Q: The target is a SnoaL-like domain-containing protein from Pseudomonadota: MSETVLSLYYDAFNRGDATAMLDLLTDDVVHEPSQGEPRHGKAAFAAFLDHMNRCYRERVIDPVFLTSADGARAAAEFHLEGEYLQTDNDLPPANGQRYRLRVGAFFEIVDGRIARVSNHYNLADWLRQVSGAA

The starting binder is a nanobody of 121 residues: EVQLVESGGGVVQPGGSLRLSCAASGFTVSDQAMYWYRQAAGIERELIASIFRSGSTYYVKSVKGRFTISRDNSENTMYLQMNSLRAEDTGLYYCATREVLNRFLPSIEHWGQGTLVTVSS

Folding the sequences together gives this model.
């Protein structure tokens, strides 16, 4: 059984290999974050990854993958564990807070590459975990 | 204020080489991902190369193995070494950076004015 594009994508994510992640995307990839506006193209995706790697350290834990019968749509369900390492501008101050979220991600696949990735998680839960009076 | 100024464009024969420079001010070139784009007449700008904060690089297939992106922190300058140039490399070359405000907001793009590369016999 060949590895899926989602398996390769999250393996690259977990080892911090942004170049490998970008190679799995279409040139005009759409990245839909849980909040805010969609991002278009590999340059925007790369800037996001670079920013995230500066401020956070995150790992995908125990992913489960689902695919449509024709393979054009896919989904991933997982837990995300992270550390908040450098203050992300106007967000709560970073102090090494650890957090854990359940995440759902939805994909469009074109010619074996990711054309869209849409992430969903509970933002209020993330904010509580990183903003807490500890 | 972020400013980017490209230089080094010119006319070159097929198979030739050029080195483009992108002088930056308002930020340190090693603190943000930086990009080279090119634009042929009548076509949208296309990303051709990236250098990440870490120093890792990414190239599109059409230039991989022929072009090399690099930076020099002492000069606060990014470079694009272009070898084995082809007629289809003709175009206006831009450097760019994207300022990510936080994980939830869209990035702010900063662009240079472009430098023209013409590959002709």
């Amino acid at each position: 059984m060949s590895e899926t594009v989602l398996s390769l994508y999250y393996d690259a994510f977990n080892r911090g290999d942004a170049t490998a992640m970008l190679d799995l995307l279409t040139d005009d990839v759409v990245h839909e974050p849980s909040q805010g506006e969609p991002r278009h193209g590999k340059a925007a995706f790369a800037a996001f990854l670079d920013h995230m790697n500066r401020c956070y350290r995150e790992r995908v834990i125990d992913p489960v993958f689902l695919t449509s019968a024709d393979g054009a749509r896919a989904a991933a369900e997982f837990h995300l564990e992270g550390e908040y390492l450098q203050t992300d501008n106007d967000l709560p101050p970073a102090n090494g807070q650890r957090y854990r979220l359940r995440v759902g991600a939805f994909f469009e696949i074109v010619d074996g590459r990711i054309a869209r990735v849409s992430n969903h998680y509970n933002l209020a839960d993330w904010l509580r975990q990183v903003s807490g009076a500890a | 204020e972020v400013q980017l100024v490209e230089s080094g464009g010119g006319v070159v024969q097929p198979g030739g080489s050029l080195r483009l420079s992108c002088a930056a001010s308002g930020f340190t070139v090693s603190d943000q991902a930086m990009y080279w784009y090119r634009q042929a007449a009548g076509i949208e700008r296309e990303l051709i190369a990236s250098i990440f904060r870490s120093g890792s690089t990414y190239y599109v297939k059409s230039v991989k193995g022929r072009f090399t992106i690099s930076r020099d922190n002492s000069e606060n300058t990014m470079y694009l070494q272009m070898n084995s140039l082809r007629a289809e490399d003709t175009g206006l070359y831009y450097c760019a950076t994207r300022e990510v405000l936080n994980r939830f907001l869209p990035s702010i793009e900063h662009w240079g004015q472009g430098t023209l590369v013409t590959v002709s016999s």

Where do the two meet?

A: Every structure and every change in binding here is a prediction, not a measurement. The nanobody covers a helical surface of the target, including A18 to D23 and K42 to R54, while its CDR3 loop reaches toward target D88 to L91, L123 and W126. Numbering runs sequentially along each chain, not by an antibody scheme.

Q: Each step is compared with the parent sequence, the best design so far. Would the binder's N102H variant bind less well than the start?

A: Yes, it is predicted to bind less well. N102, in CDR3, lies against target D88 and L91 and hydrogen bonds to D90. Histidine's larger ring may not reproduce that geometry, but the variant has no reliable pose to confirm this.

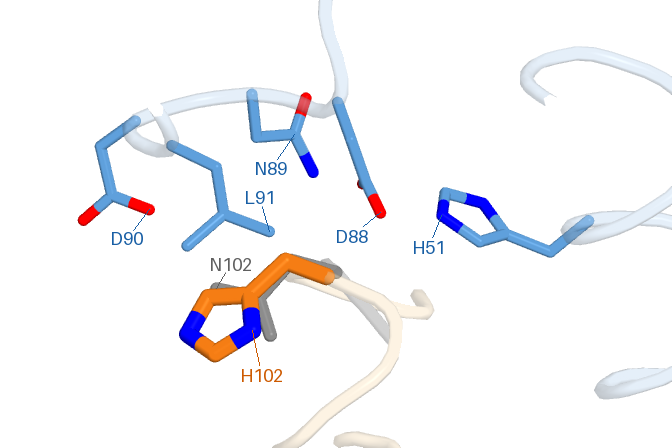
N102H is shown with the old side chain in gray, the new one in orange, and target residues including D88, D90 and L91 in blue. In every panel, a dashed line is a polar contact in that particular model; the description keeps to bonds found in a majority of the models.

Q: Tell me whether R103A affects binding.

A: It seems to: predicted binding weakens. Binder R103, also in CDR3, touches target M52, Y56, L91 and W126, forms a salt bridge with E58, and makes backbone hydrogen bonds to R39 and D88. Alanine's placement is uncertain, but a methyl group offers neither that reach nor that charge.

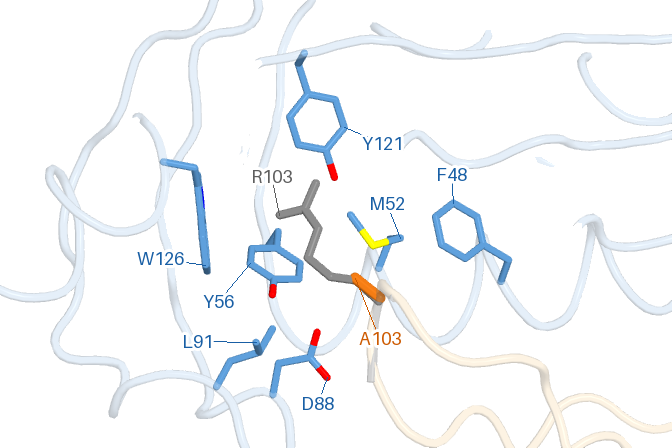
R103A is shown among target M52, Y56, L91 and W126.

Q: Does Y58E help or hurt?

A: It hurts, by the prediction. Binder Y58, in CDR2, rests on target L22, D23 and K42 and hydrogen bonds to K42. The variant cannot be placed with confidence. Glutamate presumably gives up the ring's broad contact, and it may be repelled by D23.

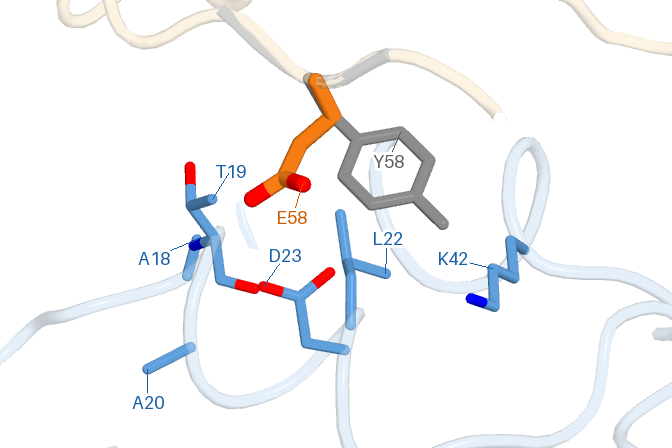
Y58E is laid onto the parent's pose beside target L22, D23 and K42.

Q: Where does the double mutation S54H and L101N stand relative to the parent sequence?

A: Behind it in predicted binding. Binder S54, in CDR2, only grazes target D50, and binder L101, in CDR3, makes a backbone hydrogen bond to target N89. The new contacts are unresolved, and this step cannot apportion the loss between the mutations.

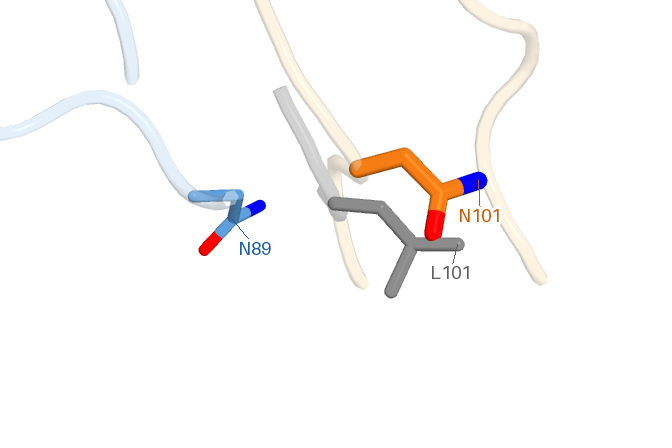
L101N is shown next to target N89.

Q: Is L101T alone tolerated without loss of affinity?

A: No, affinity is predicted to fall. Threonine could in principle keep leucine's backbone bond to target N89, and no dependable structure shows what changes, so the contacts do not explain this result.

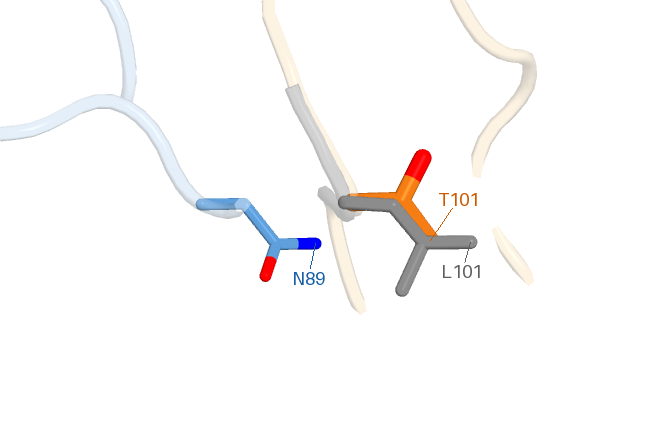
L101T is shown next to target N89.

Q: True or false: V100L would boost affinity.

A: False; computed affinity goes down. Binder V100, in CDR3, sits against target A47 and H51. Leucine is also hydrophobic but reaches farther, so it may crowd the helix, although its actual position is unclear.

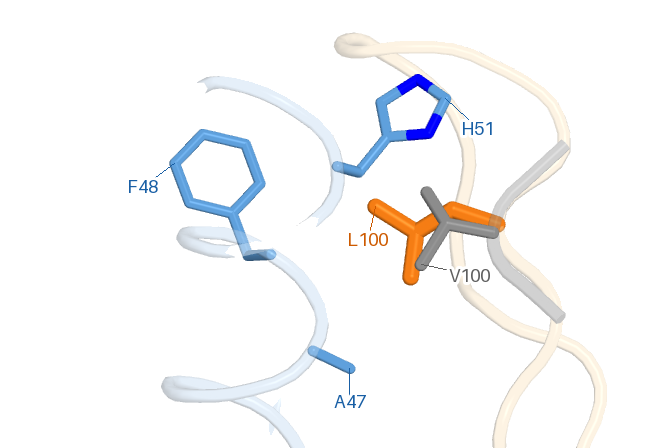
V100L is shown with target A47, F48 and H51.

Q: Would the F104K variant bind less well than the parent sequence?

A: Yes, weaker binding is expected. Binder F104, in CDR3, contacts target Q35 and the hydrophobic group of L91, L123 and W126. No trustworthy pose emerges for lysine, but a flexible, charged chain is probably a poor substitute for a flat ring on so oily a patch.

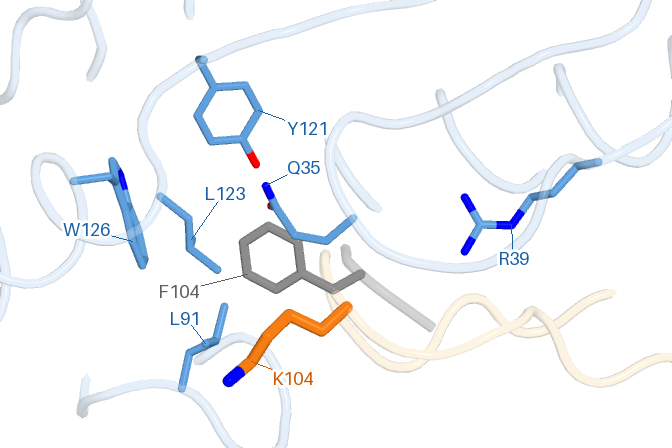
F104K is shown among target Q35, L91, L123 and W126.

Q: Tell me whether F52Y affects binding.

A: It appears to: modelled binding weakens. Binder F52, in CDR2, nestles against target A18, L22 and A46, all nonpolar. Tyrosine adds only a hydroxyl, which could be cramped or lack a hydrogen-bond partner there. Without a firm pose, that remains an inference.

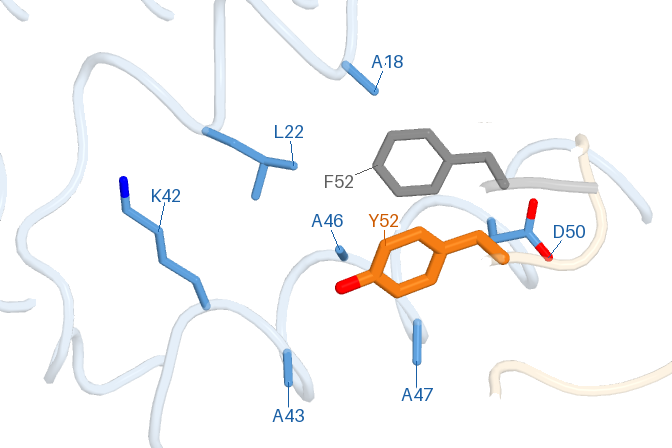
F52Y is shown with target A18, L22, A46 and D50.

Q: Do F52M and N102L together help or hurt?

A: They are predicted to hurt. Methionine replaces the ring that meets target A18, L22 and A46, while leucine's side chain cannot make asparagine's hydrogen bond to target D90. Either change could matter, and how this variant sits is uncertain.

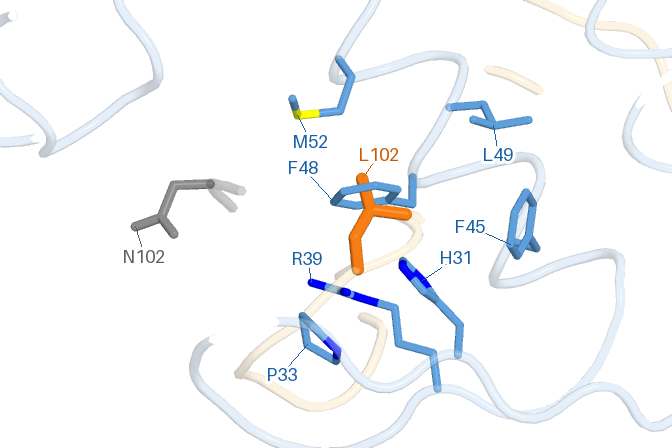
N102L is laid onto the parent's pose, with target R39, F45, F48 and M52 among the residues drawn.

Q: Where does R103F stand relative to the parent sequence?

A: Behind it, as computed. Phenylalanine might seem suited to arginine's neighbours, target M52, Y56, L91 and W126, yet it yields no convincing pose. Hydrophobic bulk alone apparently does not replace a long, flexible, positively charged side chain.

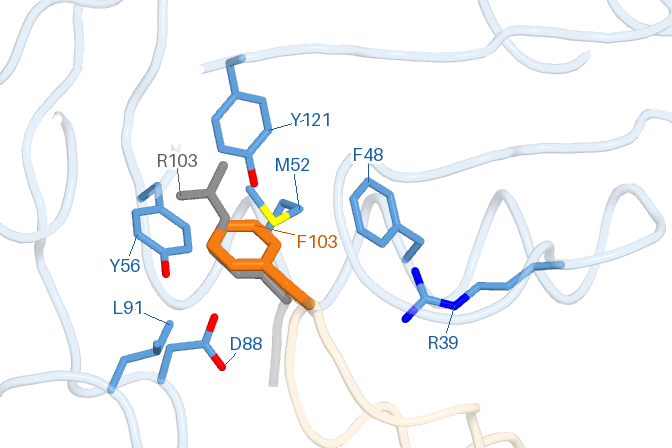
R103F is shown among target F48, M52, Y56 and L91.

Q: Is R103D tolerated without loss of affinity?

A: No, a loss is predicted. Aspartate is much shorter than arginine and reverses the charge that pairs with target E58. Its contacts cannot be assigned, but lost packing and repulsion are both plausible.

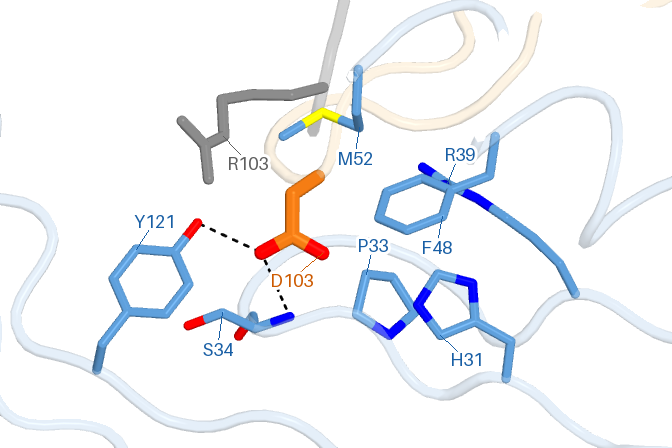
R103D is shown with target R39, F48, M52 and Y121.

Q: True or false: R103I would boost affinity.

A: False; expected affinity drops, and the geometry is again undetermined. Branched, neutral isoleucine seems unlikely to span arginine's contacts from target M52 to W126. With alanine, phenylalanine and aspartate also behind, the position appears to favor length and positive charge together. The parent sequence is still the start.

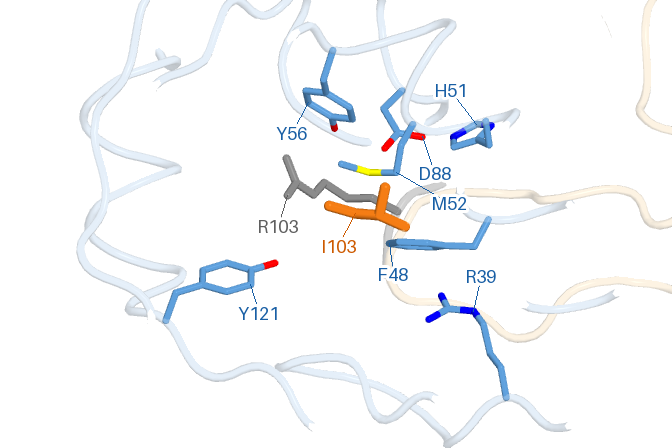
R103I is shown with target H51, M52, Y56 and D88.

Q: Would a variant with R53T and T57A bind less well than the parent sequence?

A: No, it is predicted to bind far better. In CDR2, binder R53 lies against target R54, putting two positive charges close together. Threonine removes that pairing, still touches R54 and keeps the backbone hydrogen bond to target D50, while adding packing and another hydrogen bond with D50. Binder T57 has a backbone hydrogen bond to target T19, whereas A57 hardly reaches it.

The changes at position 53 offer the likelier explanation, but neither mutation is tested alone. Both enter the parent sequence.

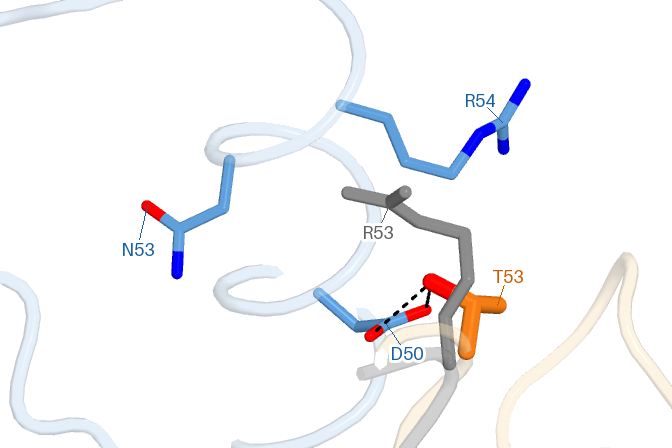
R53T is shown beside target D50, N53 and R54.

Q: Tell me whether adding A33P affects binding.

A: It seems to: predicted binding improves greatly. Binder A33, in CDR1, touches target D50, and proline keeps that contact while also meeting target A47. Its ring plausibly fills a small gap against the helix and may stiffen the loop. A33P is carried forward.

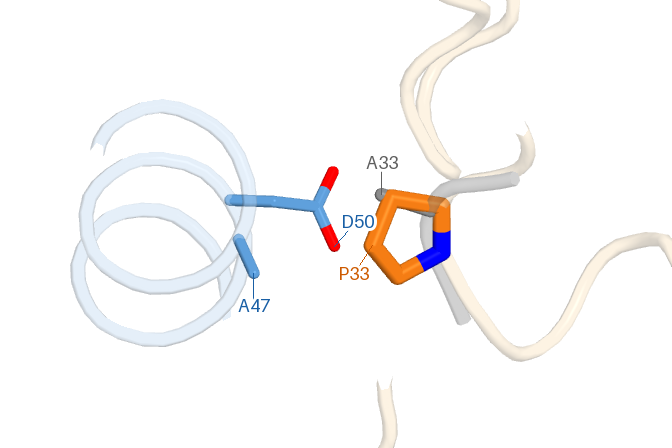
A33P is shown with target A47 and D50.

Q: Does R98L help or hurt?

A: It hurts badly in the prediction. Binder R98, in CDR3, stretches across target A43, A44 and A47. Leucine keeps A43 and A44 but loses A47, while elsewhere binder Y58 gains a hydrogen bond to target D23. Shorter reach may contribute, though these small changes do not fully explain so large a drop. R98 stays.

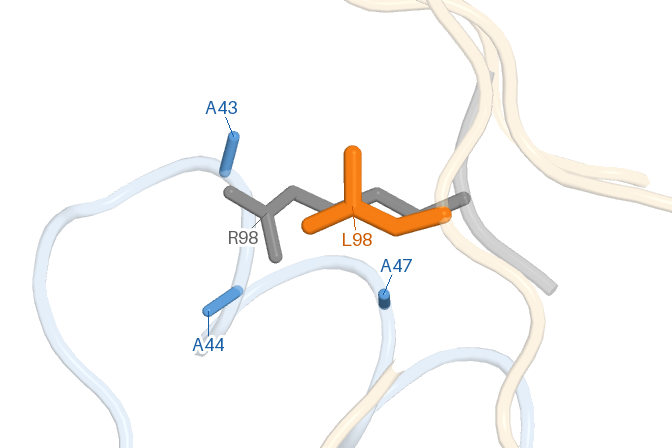
R98L is shown with target A43, A44 and A47.

Q: Where does Y58W stand relative to the parent sequence?

A: Ahead of it in predicted binding. In this parent, binder Y58 contacts target T19, L22, D23 and K42 and hydrogen bonds to K42. Tryptophan still covers T19, L22 and K42, but hydrogen bonds to D23 instead. A broad ring with an NH donor probably suits this patch, which also fits the loss with glutamate. Y58W is kept.

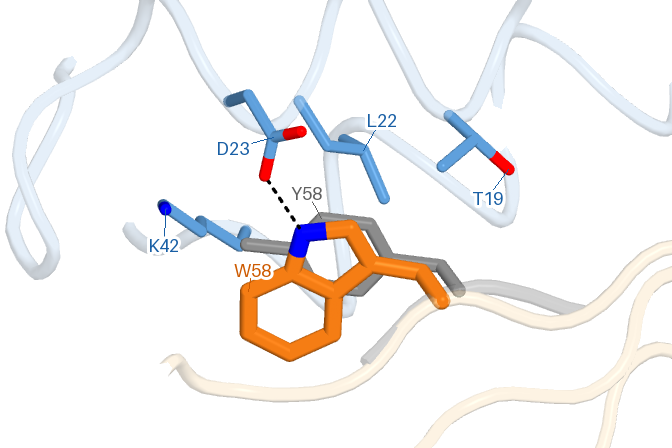
Y58W is shown among target T19, L22, D23 and K42.

Q: Which design ranks best overall?

A: The one carrying A33P, R53T, T57A and Y58W. It is predicted to bind far better than the start, and its interface is modelled with confidence: EVQLVESGGGVVQPGGSLRLSCAASGFTVSDQPMYWYRQAAGIERELIASIFTSGSAWYVKSVKGRFTISRDNSENTMYLQMNSLRAEDTGLYYCATREVLNRFLPSIEHWGQGTLVTVSS

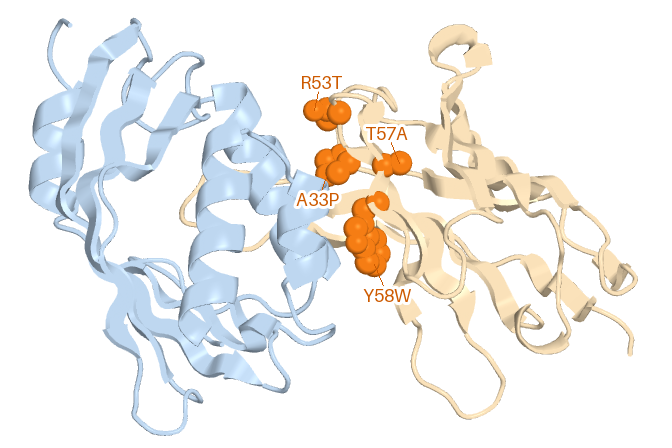
The whole complex is shown with the target in pale blue, the binder in pale orange, and the side chains changed by A33P, R53T, T57A and Y58W as orange spheres.

Q: What does this target want from a binder?

A: Along the target helix from K42 to R54, the predictions favor a close fit: proline at binder position 33, valine at 100 and the long arginine at 98, all touching target A47. Binder Y35 and framework L47 also contact this helix, though neither is varied. Beside target D50 and R54, they favor a small, neutral hydrogen-bonding residue at binder position 53, with the caveat that T53 is only assessed together with A57.

Around target L22, they favor aromatic rings: phenylalanine at binder position 52, and tryptophan at 58, where it can bond to target D23.

In CDR3, they favor keeping L101, along with N102 for its bond to target D90, and R103 and F104 against target L91 and W126. Binder R103 retains its packing in the best design but no longer shows the salt bridge to target E58, so its value probably goes beyond that charge pair.

The predictions argue against like charges facing each other, polar additions on the nonpolar patches, and assuming that a similar side chain is safe, since even F52Y and V100L lower the expected affinity.